# Nanobody mutations at the HlyU interface

The target is the transcriptional activator HlyU from Rhodospirillales.

Target sequence: MSFFSKIFGLSSMDKEKAKPKDEPVMYEGYAIVPSPDKAESGQWRLSGYIKKLGENPDDPEMERFFLRADTFPSREEAVEFTVRKGRQIIDEQGKRLFVDGEPTGRA

Starting nanobody, numbered sequentially along its chain: QVQLQESGGGLVQPGGSLRLSCAASGFTISYYPVGWFRQAPGKEREFVAASRGIGGLTNYADSVKGRFTISTDNAKNTVYLQMNSLNSGDTAVYYCAASFRFSLGRNFLKNPDYWGQGTQVTVSS

This is the structural model for those sequences.
């Protein structure tokens, strides 16, 4: 089953989660925002956002959502591996993450 | 639960100074935008200043640039607004506000996620 379809980020539409549960991690000028989600199995999915922070107040916030099939028995483990995956994505793609200029997307 | 508690308001003469404090609990201010708005009697609430610790970005309303300075003490999880050269146009209730979105522009200016209860600043001769 492929998860490569284009998706707008859940954080922009999720009114139940007004406060992020996890602290962002700065990496190479981007912010990695873990957002693990509980699967039907009761385990936690590897998911989160990579955000490009603007250099000026008027610059838009841009984000790329990433989700992987990996699951973990604890939320804390899912957060740890989400941050590791986020760093890998940034290392592999760099500035190409946001080259299309769209406010949201997938990575 | 997120709480923002303002303090430091009061009565001051024109040309004077005050420092407002906003103590935050329920989140860490070092990452997210936290800032100040004010509302004068009979007027709509207006943006004053904000900072975002991650990335080191600040934003000021034109009417306060050069007179007001926003700063943070991360150890105390507190944001400050130093207000100098106060005039009667600065009389207002000042509100601390915070957002869990990183932008200091349109999103923060229009719709911060959390608000304090306000502290009164009165500038009168």
């Amino acid at each position: 089953m492929s998860f490569f379809s284009k998706i707008f980020g859940l954080s922009s539409m999720d009114k139940e989660k007004a406060k992020p549960k996890d602290e962002p991690v700065m990496y190479e000028g981007y912010a990695i925002v873990p957002s693990p989600d509980k699967a039907e199995s009761g385990q936690w999915r590897l998911s989160g956002y990579i955000k490009k922070l603007g250099e000026n107040p008027d610059d838009p916030e841009m984000e790329r959502f990433f989700l992987r099939a990996d699951t973990f028995p604890s939320r804390e483990e899912a957060v740890e591996f989400t941050v590791r995956k986020g760093r890998q994505i940034i290392d592999e793609q760099g500035k190409r993450l946001f080259v299309d200029g769209e406010p949201t997307g997938r990575a | 639960q997120v709480q923002l508690q303002e303090s430091g308001g009061g009565l001051v003469q024109p040309g004077g100074s005050l420092r407002l404090s906003c103590a935050a609990s329920g989140f860490t201010i070092s990452y997210y935008p936290v800032g100040w708005f004010r509302q004068a009697p009979g007027k709509e609430r207006e943006f004053v200043a904000a900072s975002r610790g991650i990335g080191g970005l600040t934003n000021y309303a034109d009417s306060v640039k050069g007179r007001f300075t926003i700063s943070t003490d991360n150890a105390k999880n507190t944001v400050y607004l130093q207000m100098n050269s106060l005039n009667s146009g600065d009389t207002a209730v000042y509100y601390c506000a915070a957002s869990f979105r990183f932008s200091l522009g349109r999103n923060f200016l229009k719709n911060p996620d959390y608000w304090g209860q306000g502290t009164q600043v009165t500038v009168s001769s």

All structures and binding changes described here are computed predictions, not measurements.

## The CDR2 and CDR1 loops

Should the binder mutation Leu57Arg go into the affinity-maturation round?

Result: No; it is predicted to undermine binding severely, and the starting design remains the running best. Leu57 in CDR2 rests against target Glu55, Asn56 and Pro57, whereas the arginine variant has no reliable placement on the target. A long, charged side chain may fit this loop less well than a compact hydrophobic one.

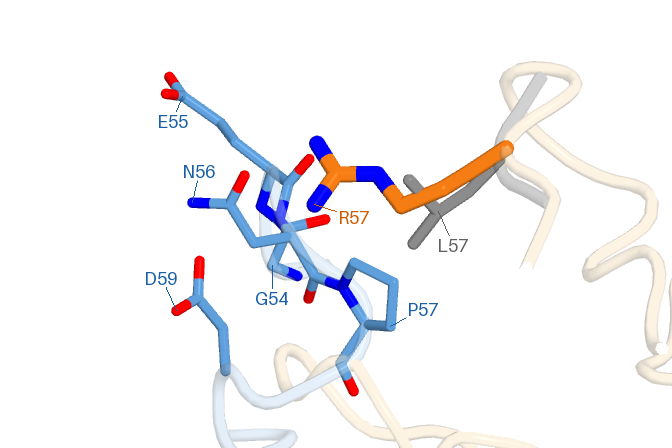
Leu57Arg overlaid on the earlier pose, with the old side chain gray, the new one orange, and target residues including Glu55, Asn56 and Pro57 blue. Dashes in these pictures mark polar contacts in a single prediction; only those that persist from model to model count as bonds in the text.

How would Gly26Thr change the binder's engagement with the target?

Result: It strengthens predicted engagement, and this variant becomes the running best. Gly26 in CDR1 only grazes target Lys19, while Thr26 forms a backbone hydrogen bond to it, although binder Tyr32 loses contact with target Pro24. Since the bond uses the backbone, threonine may help by adjusting the loop's shape.

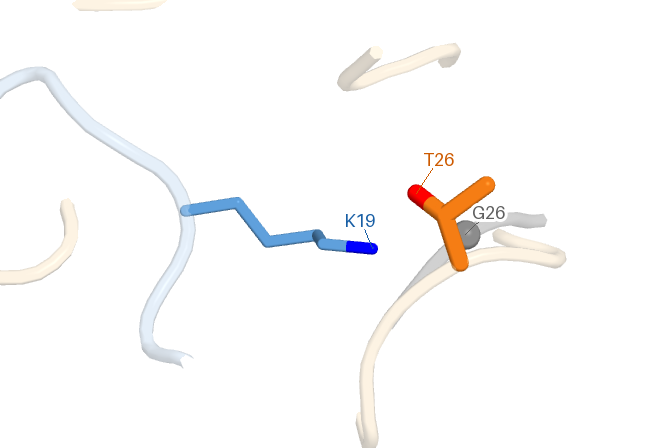
Gly26Thr beside target Lys19.

## CDR3 and the surface around target Pro57

Would Phe100Asn likely compromise the binder's hold on the target?

Result: Yes; the modelled hold weakens sharply, so the mutation is dropped. Phe100 in CDR3 lies against target Ala18, Lys19 and Pro20, and with asparagine no dependable complex emerges. This particular design seems to rely on the broad, nonpolar surface of the ring.

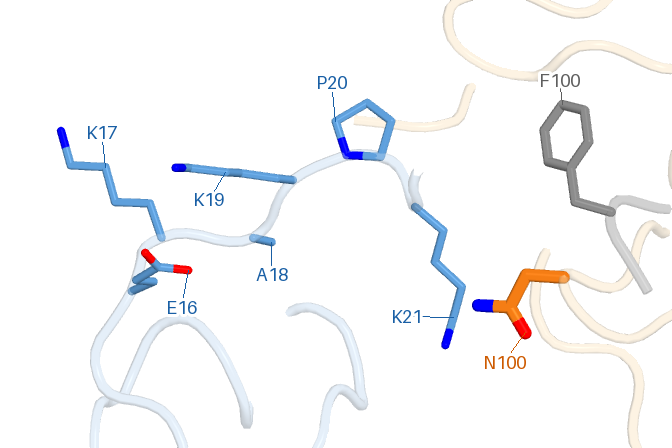
Phe100Asn with the target stretch from Glu16 to Lys21.

With Arg101His, Leu104Phe and Gly105Phe, is binding tightened or loosened?

Result: Greatly loosened, according to the prediction, and none is kept. In the running best, binder Arg101 brushes target Glu61, while binder Leu104 packs against target Pro57 and Gly105 makes a backbone-to-backbone hydrogen bond with that proline. The variant cannot be placed with confidence. Adjacent phenylalanines might crowd the loop, but the mutations' effects cannot be separated.

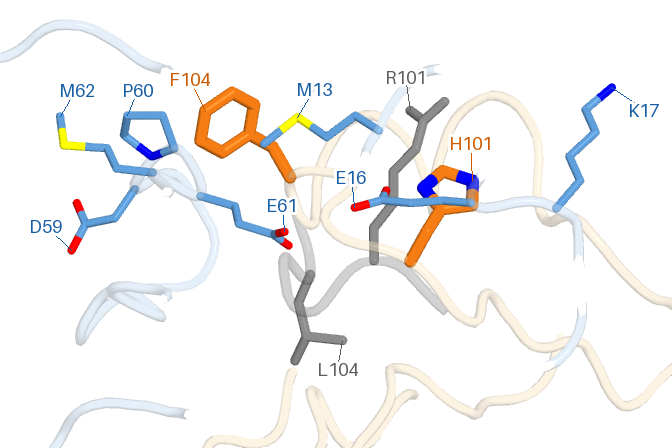
Leu104Phe and Arg101His overlaid on the earlier pose, with target residues including Lys17, Pro60 and Glu61.

Should Phe100Met, Gly105Phe and Asp113Gly go forward into affinity maturation?

Result: No; together they are expected to undermine binding badly, and the running best stands. The original residues meet target Ala18 to Pro20, Pro57 and Lys17, respectively, and their replacements yield no trustworthy binding arrangement. Gly105Phe is shared with the previous variant, which makes it a suspect without establishing it as the cause.

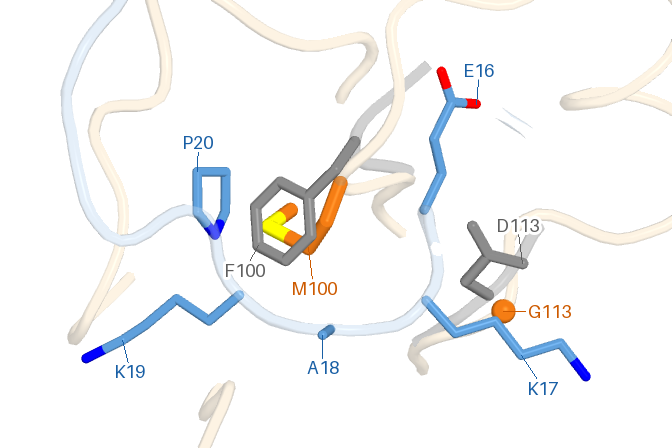
Phe100Met and Asp113Gly overlaid on the earlier pose, with target Glu16 to Pro20.

How would Leu104Glu change engagement with the target?

Result: It greatly weakens predicted engagement and is set aside. Binder Leu104 leans on target Pro57, while the glutamate variant finds no convincing position. Target Asp58, Asp59 and Glu61 lie nearby, so repulsion between negative charges is a plausible explanation.

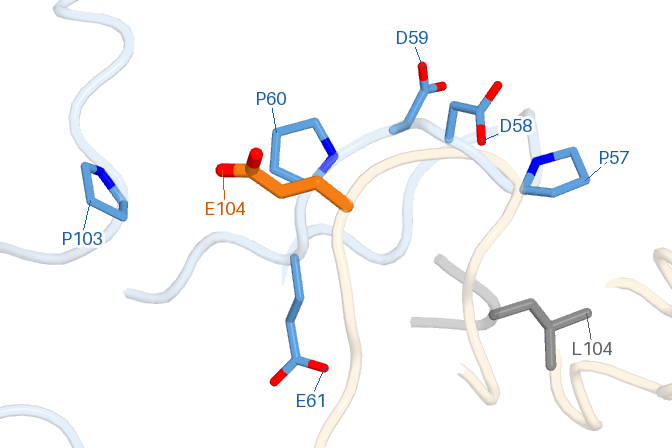
Leu104Glu overlaid on the earlier pose, near target Pro57 to Glu61.

Would Asn59Trp likely compromise the binder's hold?

Result: Yes; the computed hold is weaker, so CDR2 keeps Asn59. Both side chains contact target Pro57, but the variant loses contacts elsewhere: binder Val2 leaves target Lys19, binder Phe102 stops packing against target Glu61, and binder Tyr114 loses its hydrogen bond to the backbone of target Lys17. The bulky indole may nudge the whole binder out of position.

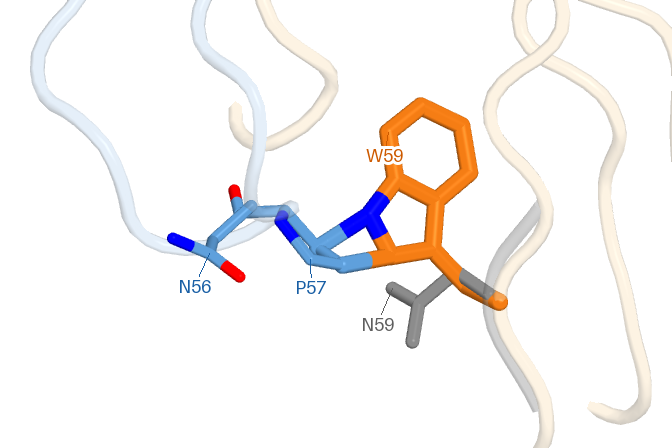
Asn59Trp beside target Asn56 and Pro57, with the old binder overlaid on the new pose.

## CDR1 and CDR2 around target Pro24

With Tyr31Trp and Leu104Ile, is binding tightened or loosened?

Result: Loosened a great deal in the prediction, so the pair is rejected. Beforehand, binder Tyr31 sits against target Glu23 and Pro24, and binder Leu104 against target Pro57. Afterward, the complex is too uncertain to read. Both mutations are chemically conservative, and the contacts do not reveal why the pair fares so poorly.

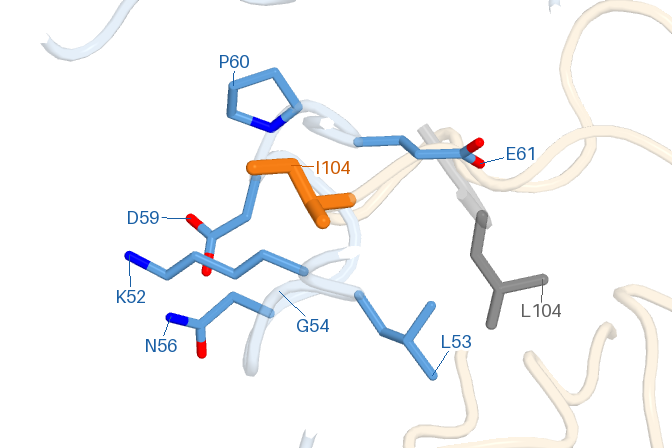
Leu104Ile overlaid on the earlier pose, with target residues including Leu53, Asn56 and Glu61.

Should Tyr31Trp and Gly53Pro go into the affinity-maturation round?

Result: Yes; they are predicted to boost binding, and both join Thr26 in the running best. Where binder Tyr31 covers target Glu23 and Pro24, the larger Trp31 spreads along the whole stretch from Pro20 to Pro24. Binder position 53 makes no lasting contact before or after, though proline may stiffen CDR2. Neither mutation can take the credit alone.

Elsewhere, binder Tyr32 regains target Pro24. Target Lys19 picks up packing from binder Tyr114, but loses its contact with binder Val2 and its hydrogen bond with Thr26.

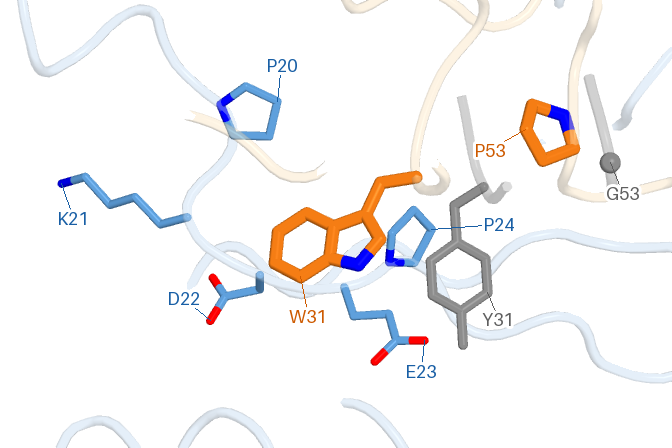
Tyr31Trp and Gly53Pro with target Pro20 to Pro24.

How would Thr26Tyr, Ile54Val and Leu57Ser change the binder's engagement?

Result: They weaken modelled engagement markedly, and none is carried forward. Tyr26 gives up threonine's light touch on target Lys19. Val54 keeps target Pro24 and Met26 but loses Leu53, and Ser57 lets go of target Glu55 to Pro57. The smaller CDR2 side chains may leave too little packing surface, though neither is isolated here.

The binder also shifts. Its Trp31 leaves target Pro20 and Pro24, and its Arg52 stops packing against target Leu53. New hydrogen bonds link binder Tyr32 to the backbone of target Asp22 and the binder's Phe102 backbone to target Lys51, while binder Leu104 reaches target Met26. These gains apparently fail to compensate.

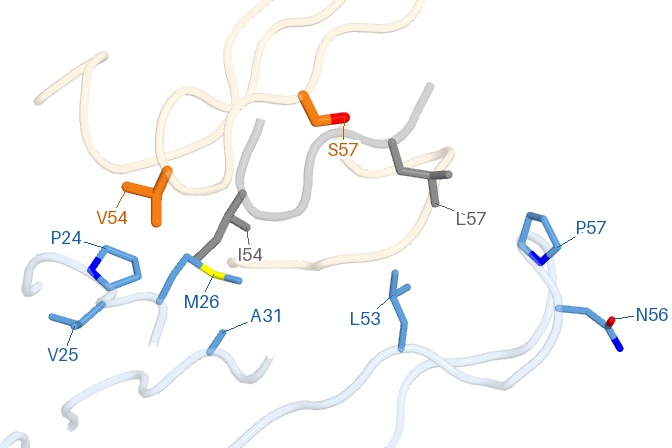
Ile54Val and Leu57Ser with target residues including Pro24, Met26, Leu53 and Pro57.

## The middle and base of CDR3, with CDR2

Would Arg101Lys, Phe102Asp and Asp113Glu likely compromise the hold on the target?

Result: Yes; the predicted hold is far weaker, and the running best is unchanged. Binder Phe102 nestles among target Pro24, Val33, Lys51, Leu53 and Glu61, and its backbone hydrogen-bonds to that glutamate. Binder Arg101 only skims the target, and Asp113 now has no regular contact. The variant gives no credible complex. Placing a charge in the largely nonpolar site of Phe102 is the likeliest cause, although it is not tested alone.

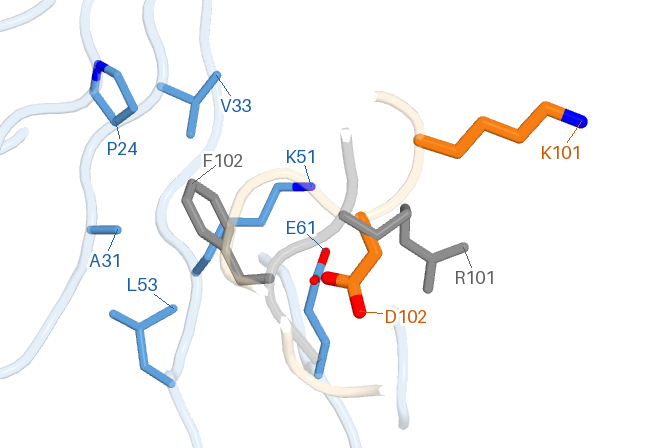
Phe102Asp and Arg101Lys overlaid on the earlier pose, with target residues including Val33, Lys51, Leu53 and Glu61.

With Leu109Gly, is binding tightened or loosened?

Result: Seemingly neither; predicted binding is about the same, and the running best keeps Leu109. Neither residue maintains contact with the target, which probably explains why removing this CDR3 side chain matters so little.

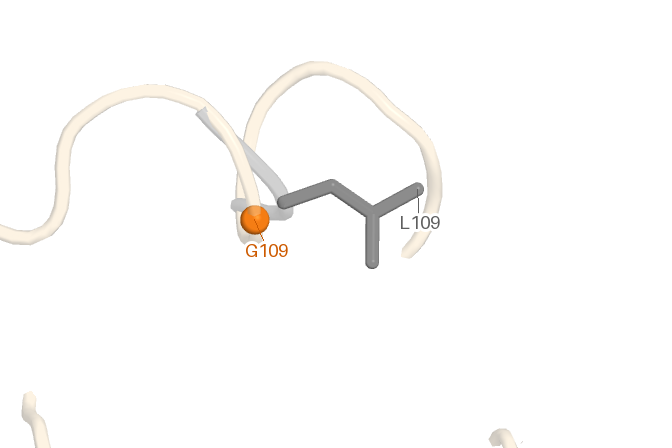
Leu109Gly, with no target residue close enough to be drawn.

Should Ile54Leu, Asp113Glu and Tyr114Met go forward into affinity maturation?

Result: No; they lower the expected affinity and are left out. Leu54 meets target Pro24, Met26 and Leu53 just as isoleucine does, and binder position 113 stays out of steady contact. Met114, however, loses the tyrosine's packing against target Lys19, and binder Trp31 slips off target Pro20. Losing the Tyr114 ring may contribute, but the other mutations could too.

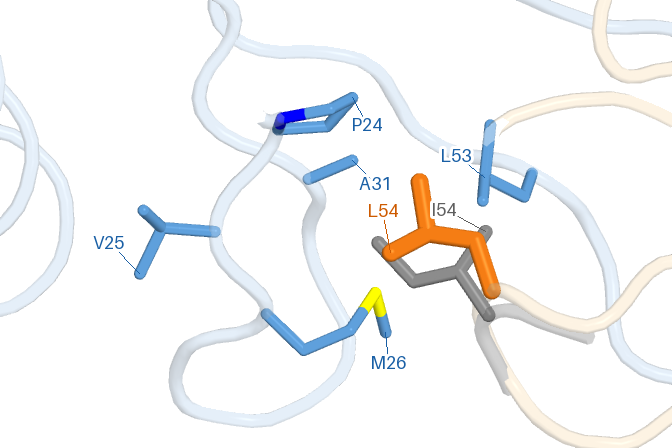
Ile54Leu with target residues including Pro24, Met26 and Leu53.

How would Leu57Phe, Phe102Trp and Ser103Thr change engagement?

Result: They weaken computed engagement drastically and are discarded. In the running best, Leu57 lies along target Glu55 to Pro57, Phe102 occupies the site around target Val33 and Leu53, and Ser103 lightly touches target Pro57, Asp59 and Glu61. The variant's position on the target is unresolved. Every replacement is larger, so crowding is a reasonable guess, though its location is unknown.

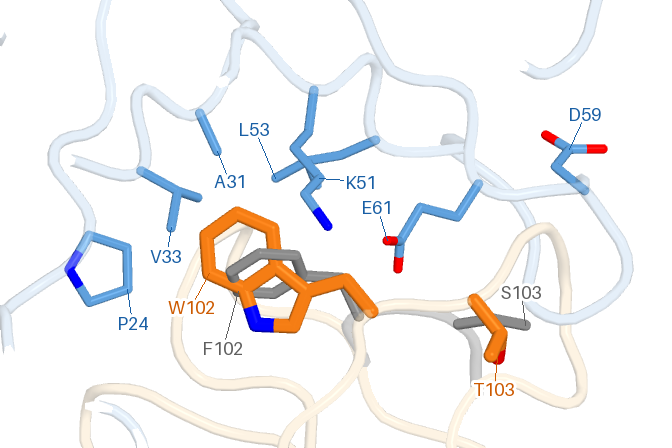
Phe102Trp and Ser103Thr overlaid on the earlier pose, with target residues including Pro24, Val33, Leu53 and Glu61.

## The loops facing target Lys19 and Pro57

Would Phe100Asn likely compromise the hold now that the binder carries Trp31 and Pro53?

Result: Yes; the predicted hold weakens, though less severely than before, and Phe100 stays. The ring packs against target Lys19 and Pro20, whereas Asn100 keeps Pro20 and hydrogen-bonds to the backbone of target Ala18. Binder Val2 regains target Lys19, but binder Trp31 loses target Pro20 and binder Ile54 loses target Pro24. The new bond seems not to repay the lost packing in this setting.

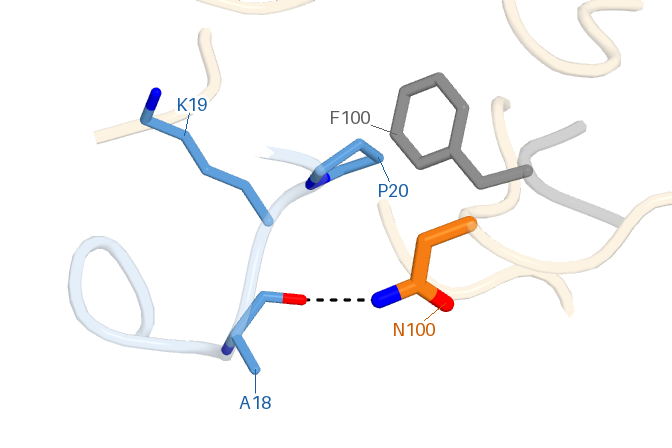
Phe100Asn with target Ala18, Lys19 and Pro20.

With Gly105Trp, is binding tightened or loosened?

Result: Much loosened, by the look of the prediction, so Gly105 is retained. Its backbone hydrogen-bonds to that of target Pro57, and with tryptophan no reliable bound arrangement appears. Such a close approach probably needs glycine's small size or backbone freedom, an interpretation that also fits both variants containing Gly105Phe.

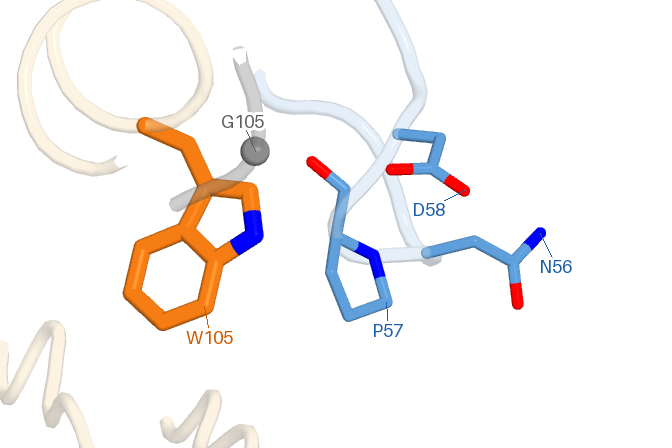
Gly105Trp overlaid on the earlier pose, beside target Asn56, Pro57 and Asp58.

Should Thr26Gly, Phe100Asn and Leu104Ile go into the affinity-maturation round?

Result: Yes; the combination is predicted to boost binding and becomes the running best. The restored Gly26 forms a backbone hydrogen bond to target Lys19, which Thr26 only brushes in the preceding design. Asn100 again trades packing against target Lys19 for a bond to the Ala18 backbone while keeping Pro20. Ile104 contacts target Pro57 as leucine does. Binder Val2 regains target Lys19, and binder Trp31 loses target Pro20.

Phe100Asn alone is unfavorable in the same background, so the gain depends on one or both of its companions. The bond to target Lys19 may contribute, and it evidently does not require threonine.

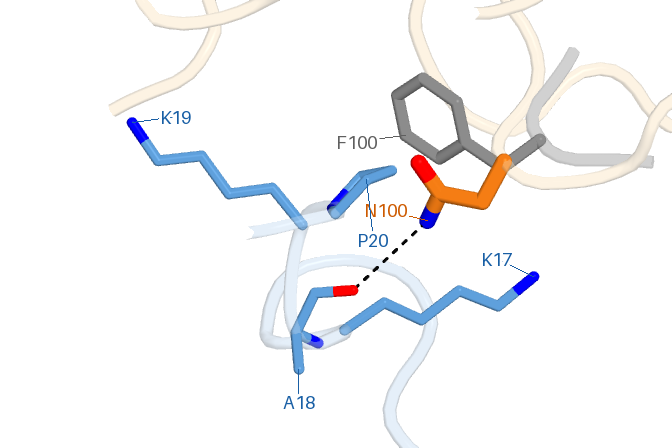
Phe100Asn with target Lys17 to Pro20.

How would Pro112Ala change the binder's engagement with the target?

Result: It strengthens predicted engagement and enters the running best. Neither proline nor alanine at this CDR3 position holds a contact with the target. However, binder Arg106 now packs against target Asp58 and forms a backbone hydrogen bond to it, while binder Ile104 leaves target Pro57. Removing proline's constraint may let the loop settle differently.

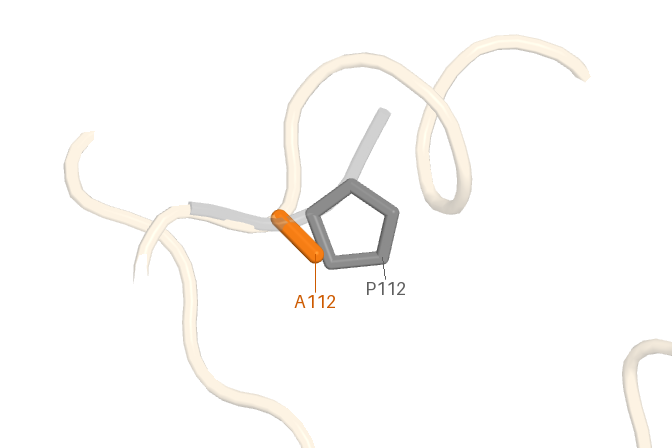
Pro112Ala, with no target residue near enough to be drawn.

## The whole interface

The Pro112Ala variant is the overall best, with a confidently modelled interface and far better predicted binding than the start. It carries Tyr31Trp, Gly53Pro, Phe100Asn, Leu104Ile and Pro112Ala, with position 26 back to glycine.

Final sequence: QVQLQESGGGLVQPGGSLRLSCAASGFTISWYPVGWFRQAPGKEREFVAASRPIGGLTNYADSVKGRFTISTDNAKNTVYLQMNSLNSGDTAVYYCAASNRFSIGRNFLKNADYWGQGTQVTVSS

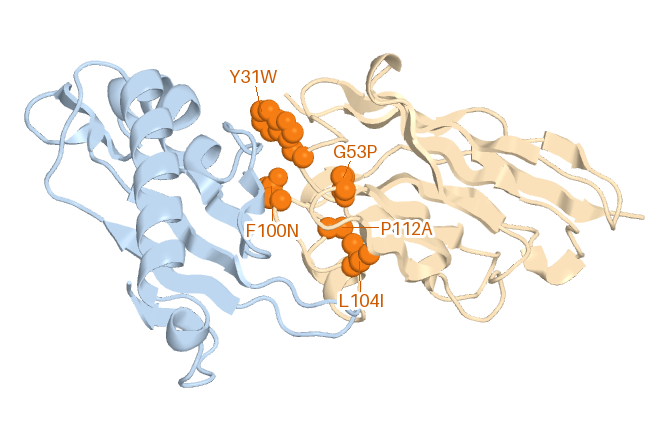
The final complex, with the target pale blue, the binder pale orange, and side chains that differ from the start as orange spheres.

Along the target loop from Lys19 to Pro24, the predictions favor aromatic side chains at binder positions 31, 32 and 114, supported by framework Val2. At the target site lined by Pro24, Val33, Lys51 and Leu53, they favor keeping binder Phe102. Nearby, the aliphatic binder Ile54 covers target Pro24 and Met26, and binder Arg52 bonds to the backbone of target Leu53 and Gly54.

Around target Pro57 and Asp58, they favor modest side chains and close backbone contact: binder Leu57, Asn59 and Gly105, leucine or isoleucine at 104, and a loop shape that brings Arg106 within reach. Binder positions 26 and 100 depend on the surrounding sequence, and Ala112 helps without a steady contact of its own.

The clearest things to avoid in the binder, by these predictions, are arginine at 57, glutamate at 104, and bulky aromatics at 59 or 105. Replacing Phe102 or Tyr114, or shrinking Ile54 and Leu57, also looks unfavorable, although that evidence comes only from combined mutations.